# A helical minibinder against a sigma factor domain

Our starting design is a 67-residue minibinder whose two helices lie against a Bacteroidota protein containing an RNA polymerase sigma factor 70 region 4 type 2 domain.

Target sequence: MSIGLQIWINFCEGDQSAFRELYDIYYSRLFVWGCKWLDGDTAFVKDQLHDFFIYLWEKRGNLSRDINPDAYLLTSFKRRLLSQWAKTKNLQNIEDLVHVSTEEADETDRYLNQFQLIQEALTKLTPAQREVIELRFLQNLSLQEIALRKNASLRTVYNLTHRAIQQLRESLGKKNIFFLW

Starting binder: MLTPKEKFMLFYLALLDIFEKMQEEAASSSDDDDDDDSSKKEQKAKRFALALNIFFNIGMAKLEEEQ

Predicted structure:
Amino acid sequence: MSIGLQIWINFCEGDQSAFRELYDIYYSRLFVWGCKWLDGDTAFVKDQLHDFFIYLWEKRGNLSRDINPDAYLLTSFKRRLLSQWAKTKNLQNIEDLVHVSTEEADETDRYLNQFQLIQEALTKLTPAQREVIELRFLQNLSLQEIALRKNASLRTVYNLTHRAIQQLRESLGKKNIFFLW
Amino acid sequence: MLTPKEKFMLFYLALLDIFEKMQEEAASSSDDDDDDDSSKKEQKAKRFALALNIFFNIGMAKLEEEQ
Repeated sequence: MSIGLQIWINFCEGDQSAFRELYDIYYSRLFVWGCKWLDGDTAFVKDQLHDFFIYLWEKRGNLSRDINPDAYLLTSFKRRLLSQWAKTKNLQNIEDLVHVSTEEADETDRYLNQFQLIQEALTKLTPAQREVIELRFLQNLSLQEIALRKNASLRTVYNLTHRAIQQLRESLGKKNIFFLW
Repeated sequence: MLTPKEKFMLFYLALLDIFEKMQEEAASSSDDDDDDDSSKKEQKAKRFALALNIFFNIGMAKLEEEQ
């Protein structure tokens, strides 16, 4: 279930009933994702989720009204969760991360190489393919919503998305690249 | 000592920090007569975000296979 744009706007304007609806819809989803990311450290995830909703309420007037709430909330929570988790490991910036992995320069190189391959694979997409992938996976729009936004048929959007995913799979040698985001 | 999953997540967080700085650069260059540069910086940030999303999903799936 996704919150409607009007409920999101009302929340940004300080409507407490809209905030409660936001909480009721997203708490369990964010909790499940957080526990999956941090191997079931439920106490830590619960604490961070509580702090996250307090943060949202405090910053509500500064939030963009014209966004996809699902994508924003997941991305914002993920960033805050991982940042707070990193503080418990006494690591707070990219330079510390690189130097902490004293065991394996090869592991850091492996991750860097993998990220670079992904960036290269994305350059092989056409502008149209890249746009539909961005709308689908960064903004969490359905194919129907993308079709409406682009004033295109559902079949056209489906074909563009499918071709883009196929191109990425060929470039990366992976079959299961995009499932959950 | 960090587990493999923790090492992956710290590397991912470092990439997020880079992405956040890219977003700040795209937003701060919206003044003056550099509309073309501002659009290119925004597109660069979006492509980085997409790569970051793919990187996370592939990495988490691989870590789940090793369980």

The binder's first helix runs past the target's W37, L82, W85 and Y111. Its second covers the target's F115, I118, L122 and L138. Charged residues border this largely hydrophobic surface. Every structure and effect we discuss comes from modelling, with no experimental test behind it.

Substitutions are always in the binder, and each mutant is compared with the parent sequence, meaning the best design so far.

## The charged edge and the aromatic core

We begin with E6W. The glutamate rests against the target's W85 and forms a salt bridge with its K89. The substitution is predicted to be severely damaging, and the model cannot place the binder with confidence. Exchanging a charge pair for a bulky ring may be responsible, but there is no reliable structure to check.

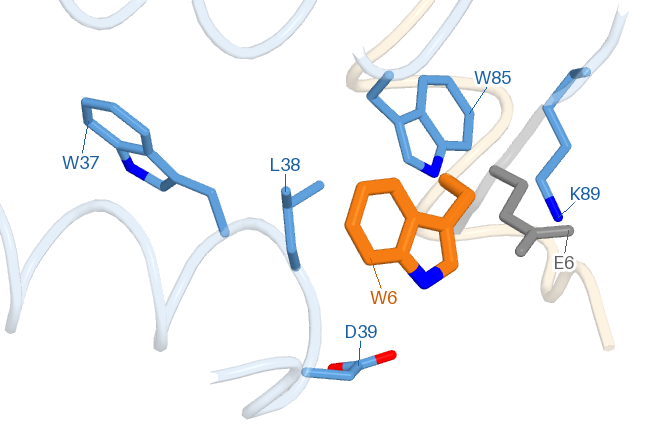
E6W laid onto the parent's pose near target W85 and K89, with the old side chain gray, the new one orange and target residues blue. In every panel, a dashed line is a polar contact in that particular model; a bond that most other predictions lack is treated as absent in the text.

Now take F11Q with L50I. F11 sits among the target's L97, T108, Y111 and L112, while L50 touches its L122, I133 and L138. Predicted affinity decreases sharply. Q11 keeps only Y111, and I50 trades I133 for E134. A polar amide seems poorly suited to the phenylalanine's greasy surroundings, though this mutant cannot separate the two substitutions.

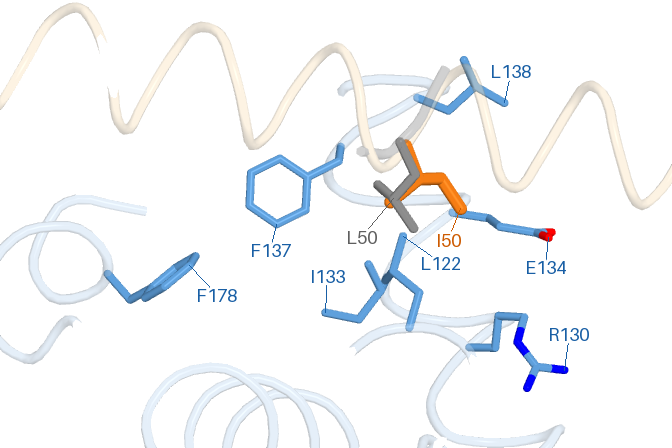
L50I among target L122, I133, E134 and L138.

## The second helix near R130 and E134

K46Y replaces a lysine lying against the target's E134. It is predicted to be harmless, with no real gain. The tyrosine leans on the target's L138 instead, while the binder's L50 loses that contact, so the changes may cancel.

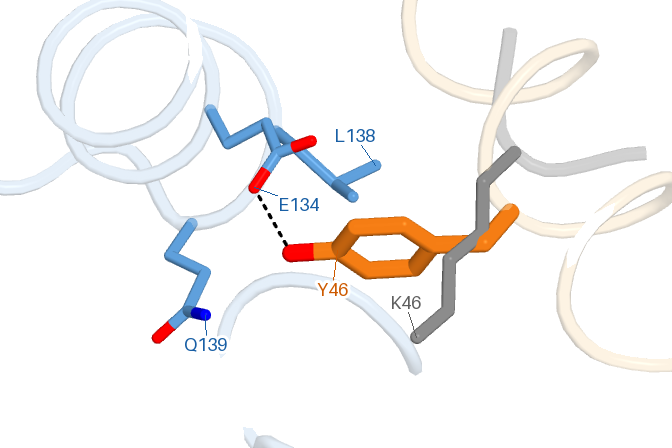
K46Y near target E134 and L138.

Next, R47N is paired with L50I. R47 lies against the target's R130, positive beside positive, and L50 meets the target's L122, I133 and L138. This mutant is expected to enhance affinity, and it becomes the parent sequence. N47 hydrogen-bonds to R130, I50 touches L122, E134 and L138, and the binder's K46 gains a salt bridge to E134. Relief of charge repulsion is a plausible reason, although neither substitution is tested alone.

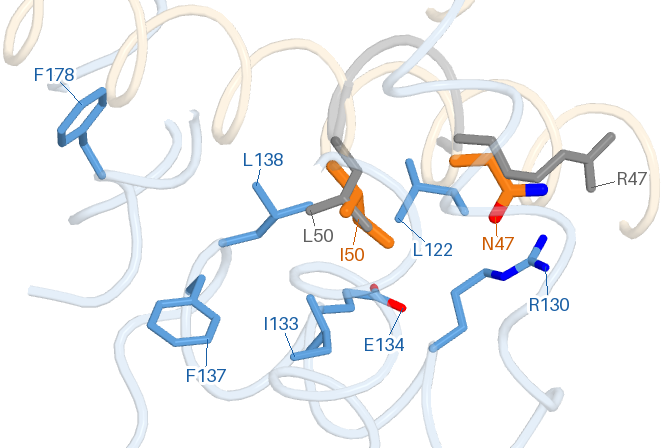
R47N and L50I beside target R130, L122, E134 and L138.

We then combine I50Y and N57Y. The isoleucine contacts the target's L122, E134 and L138, and the asparagine its F179. The pair is inferior by the score. Y50 hydrogen-bonds to E134 and touches R130 but leaves both leucines, while Y57 hydrogen-bonds to the backbone of the target's F137. The new bonds may not repay the lost hydrophobic packing.

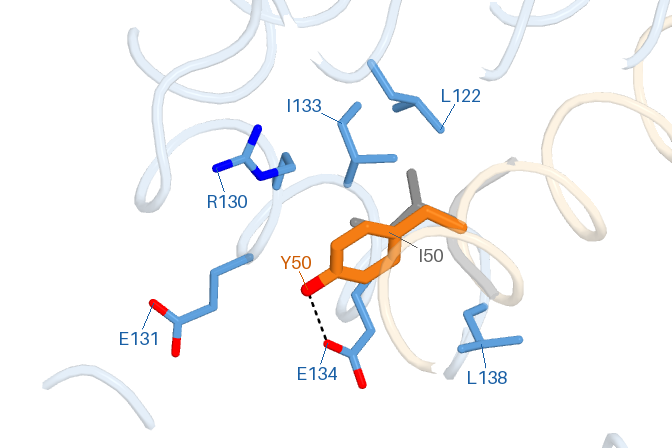
I50Y near target L122, R130, E134 and L138.

## The central hydrophobic surface and its margins

L13T shortens a leucine that touches the target's L82 and S83. Predicted affinity increases, so T13 joins N47 and I50 in the parent sequence. The threonine contacts the target's A86 instead, and the binder's L10 now reaches the target's K89. Perhaps a smaller side chain lets the helix settle more comfortably.

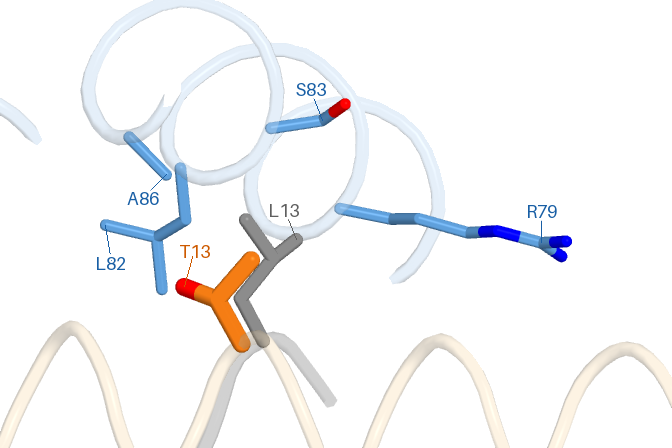
L13T beside target L82, S83 and A86.

Consider F11V with A14F. In this parent, F11 contacts the target's T108, Y111 and L112, and A14 has no consistent partner. The combination is predicted to be harmful. V11 keeps the same neighbours and F14 reaches the target's I94 and L112, but the salt bridge from binder E6 to target K89 disappears. A ring at position 14 apparently cannot stand in for one at 11.

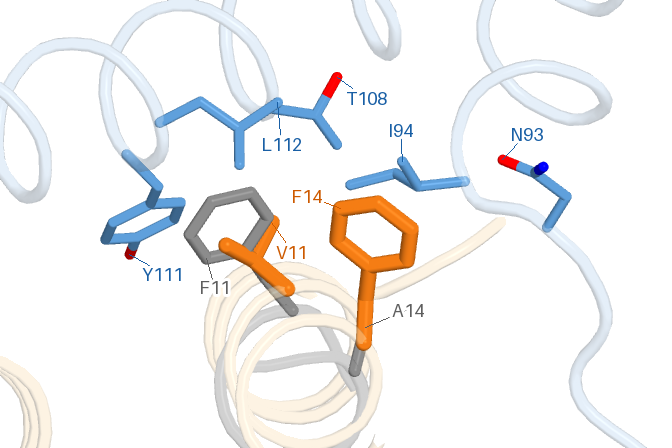
F11V and A14F near target I94, T108, Y111 and L112.

N57E changes a residue that now only grazes the target's L180. It is predicted to be tolerated, and the parent stays as it is. E57 forms a salt bridge with the target's R136 and touches its F137, while the binder's A49 and F55 lose some packing. A new salt bridge need not bring a net gain.

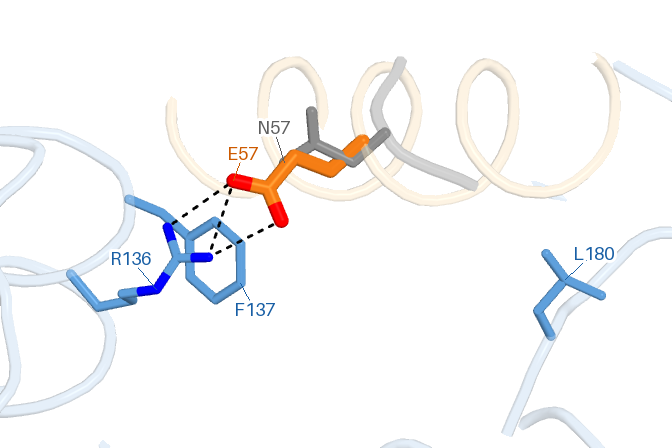
N57E near target R136, F137 and L180.

F11M and Y12H alter adjacent rings. F11 lies against the target's T108, Y111 and L112, while Y12 hydrogen-bonds to the target's K78 and packs against both K78 and L82. This mutant is expected to reduce affinity greatly. M11 loses L112, and H12 gives up the tyrosine's contacts, merely brushing the target's R79. Either substitution could matter, since both appear to loosen the first helix's fit.

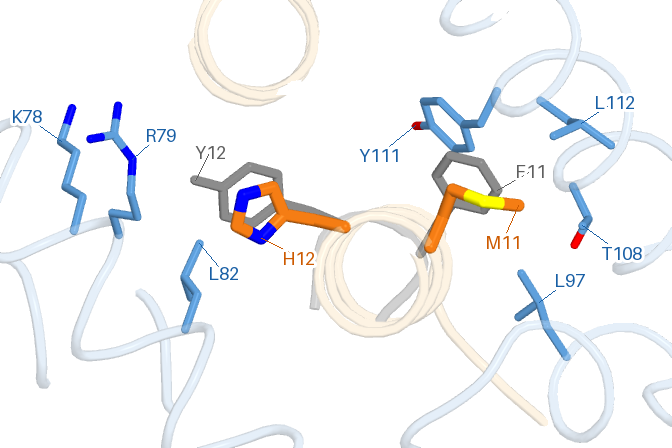
F11M and Y12H near target K78, L82, Y111 and L112.

What about F11V alone, removing the ring from beside the target's T108, Y111 and L112? The mutant is inferior by the score. Valine still touches those residues, although the binder's T13 loses the target's A86. Having the same neighbours is not the same as filling the space, and the larger ring probably fills it better.

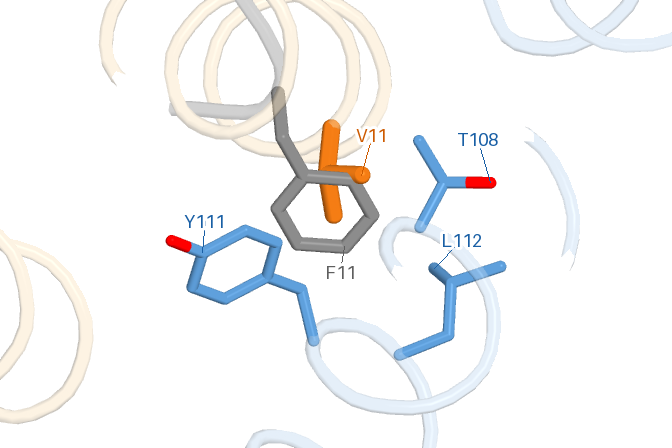
F11V against target T108, Y111 and L112.

## Contacts along both helices

E6Y returns to the glutamate that meets the target's W85 and K89. Predicted affinity decreases. Tyrosine retains W85 but cannot form the salt bridge, and the binder's L10 loses the target's A86 and K89. Together with the tryptophan result, this suggests that the position prefers negative charge to aromatic bulk.

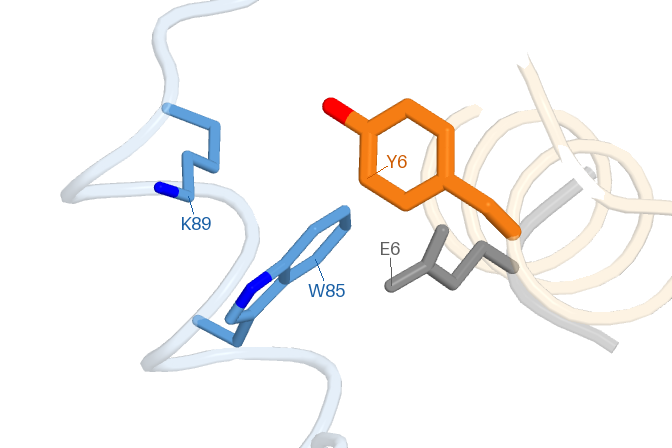
E6Y beside target W85 and K89.

L52I rearranges a side chain resting on the target's F115. The change is predicted to be harmless and is not carried forward. Isoleucine keeps that contact, presumably because it is similarly sized and equally hydrophobic.

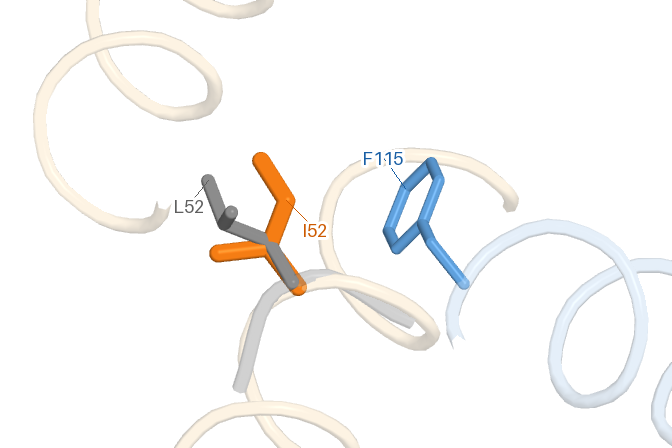
L52I against target F115.

Now F11V comes with T13L, which restores the original leucine. F11 touches the target's T108, Y111 and L112, and T13 its A86. Together they are expected to reduce affinity. V11 adds the target's I94 to its neighbours, and L13 returns to L82 and S83. The result agrees with the separate comparisons favoring phenylalanine at 11 and threonine at 13.

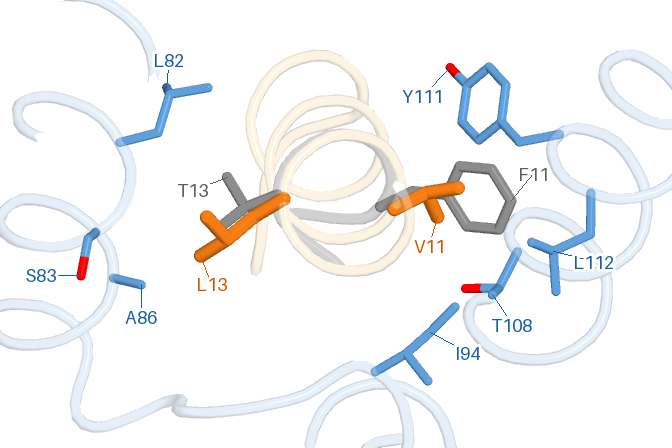
F11V and T13L near target L82, S83, A86 and Y111.

K46E reverses the charge of the lysine that now forms a salt bridge with the target's E134. This is predicted to be damaging. E46 puts negative charge beside E134, and a restored hydrogen bond from binder N47 to target R130 does not compensate. Since uncharged tyrosine is tolerated in the starting design, repulsion may matter more than the lost bridge.

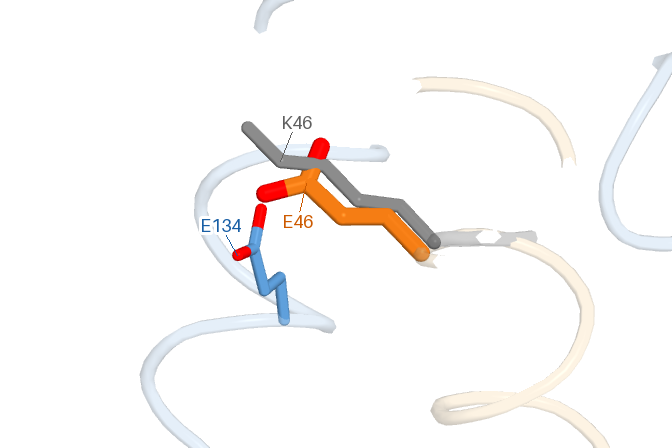
K46E beside target E134.

F8L replaces a phenylalanine lying against the target's Y111. The mutant is far inferior by the score. Leucine still touches Y111, so the contacts do not explain the size of the drop, though packing between aromatic rings may be important.

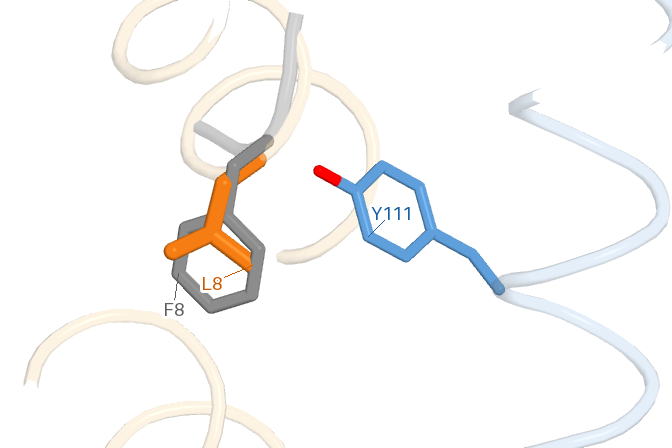
F8L against target Y111.

Consider E6W together with Y12Q. E6 contacts the target's W85 and K89, while Y12 meets its K78 and L82. Predicted affinity decreases steeply, and no reliable binding arrangement emerges. E6W alone has that effect in the starting design, so we cannot tell what Y12Q contributes.

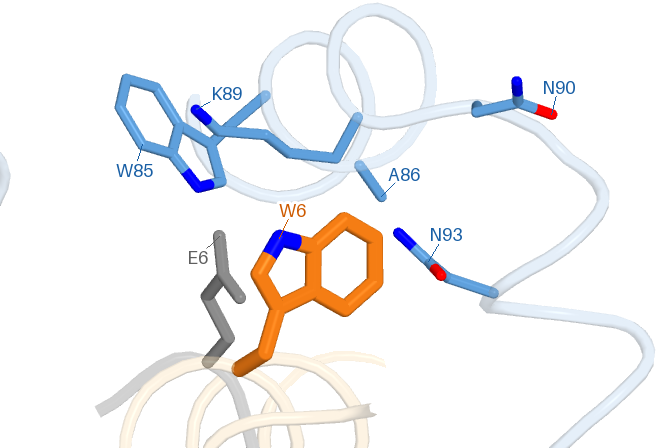
E6W near target W85, A86 and K89.

## What the target asks of a binder

The best design carries L13T, R47N and L50I. It is superior to the starting design by the score, and its interface is modelled with confidence.

Final binder: MLTPKEKFMLFYTALLDIFEKMQEEAASSSDDDDDDDSSKKEQKAKNFAIALNIFFNIGMAKLEEEQ

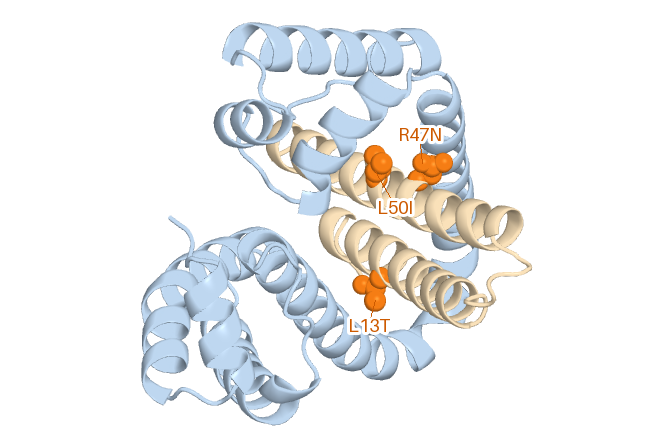
The final complex, with the target pale blue, the binder pale orange and side chains that differ from the start as orange spheres.

The predictions favor phenylalanine at binder positions 8 and 11, against the target's Y111, and even hydrophobic replacements fare worse. Binder Y12 is worth keeping against target K78 and L82, although it is never changed alone. At position 13, the smaller threonine is preferred to leucine.

On the second helix, the models support an aliphatic residue at position 50, facing target L122 and L138, together with neutral asparagine at 47 near target R130. Position 52 accepts leucine or isoleucine against target F115. Binder F48 and F55 also cover F115, but their importance remains untested.

At the edges, the predictions favor glutamate at binder position 6, opposite target K89, and disfavor large rings there. They also argue against an acidic residue at 46, beside target E134. Above all, they favor preserving the aromatic core and avoiding like charges across the interface.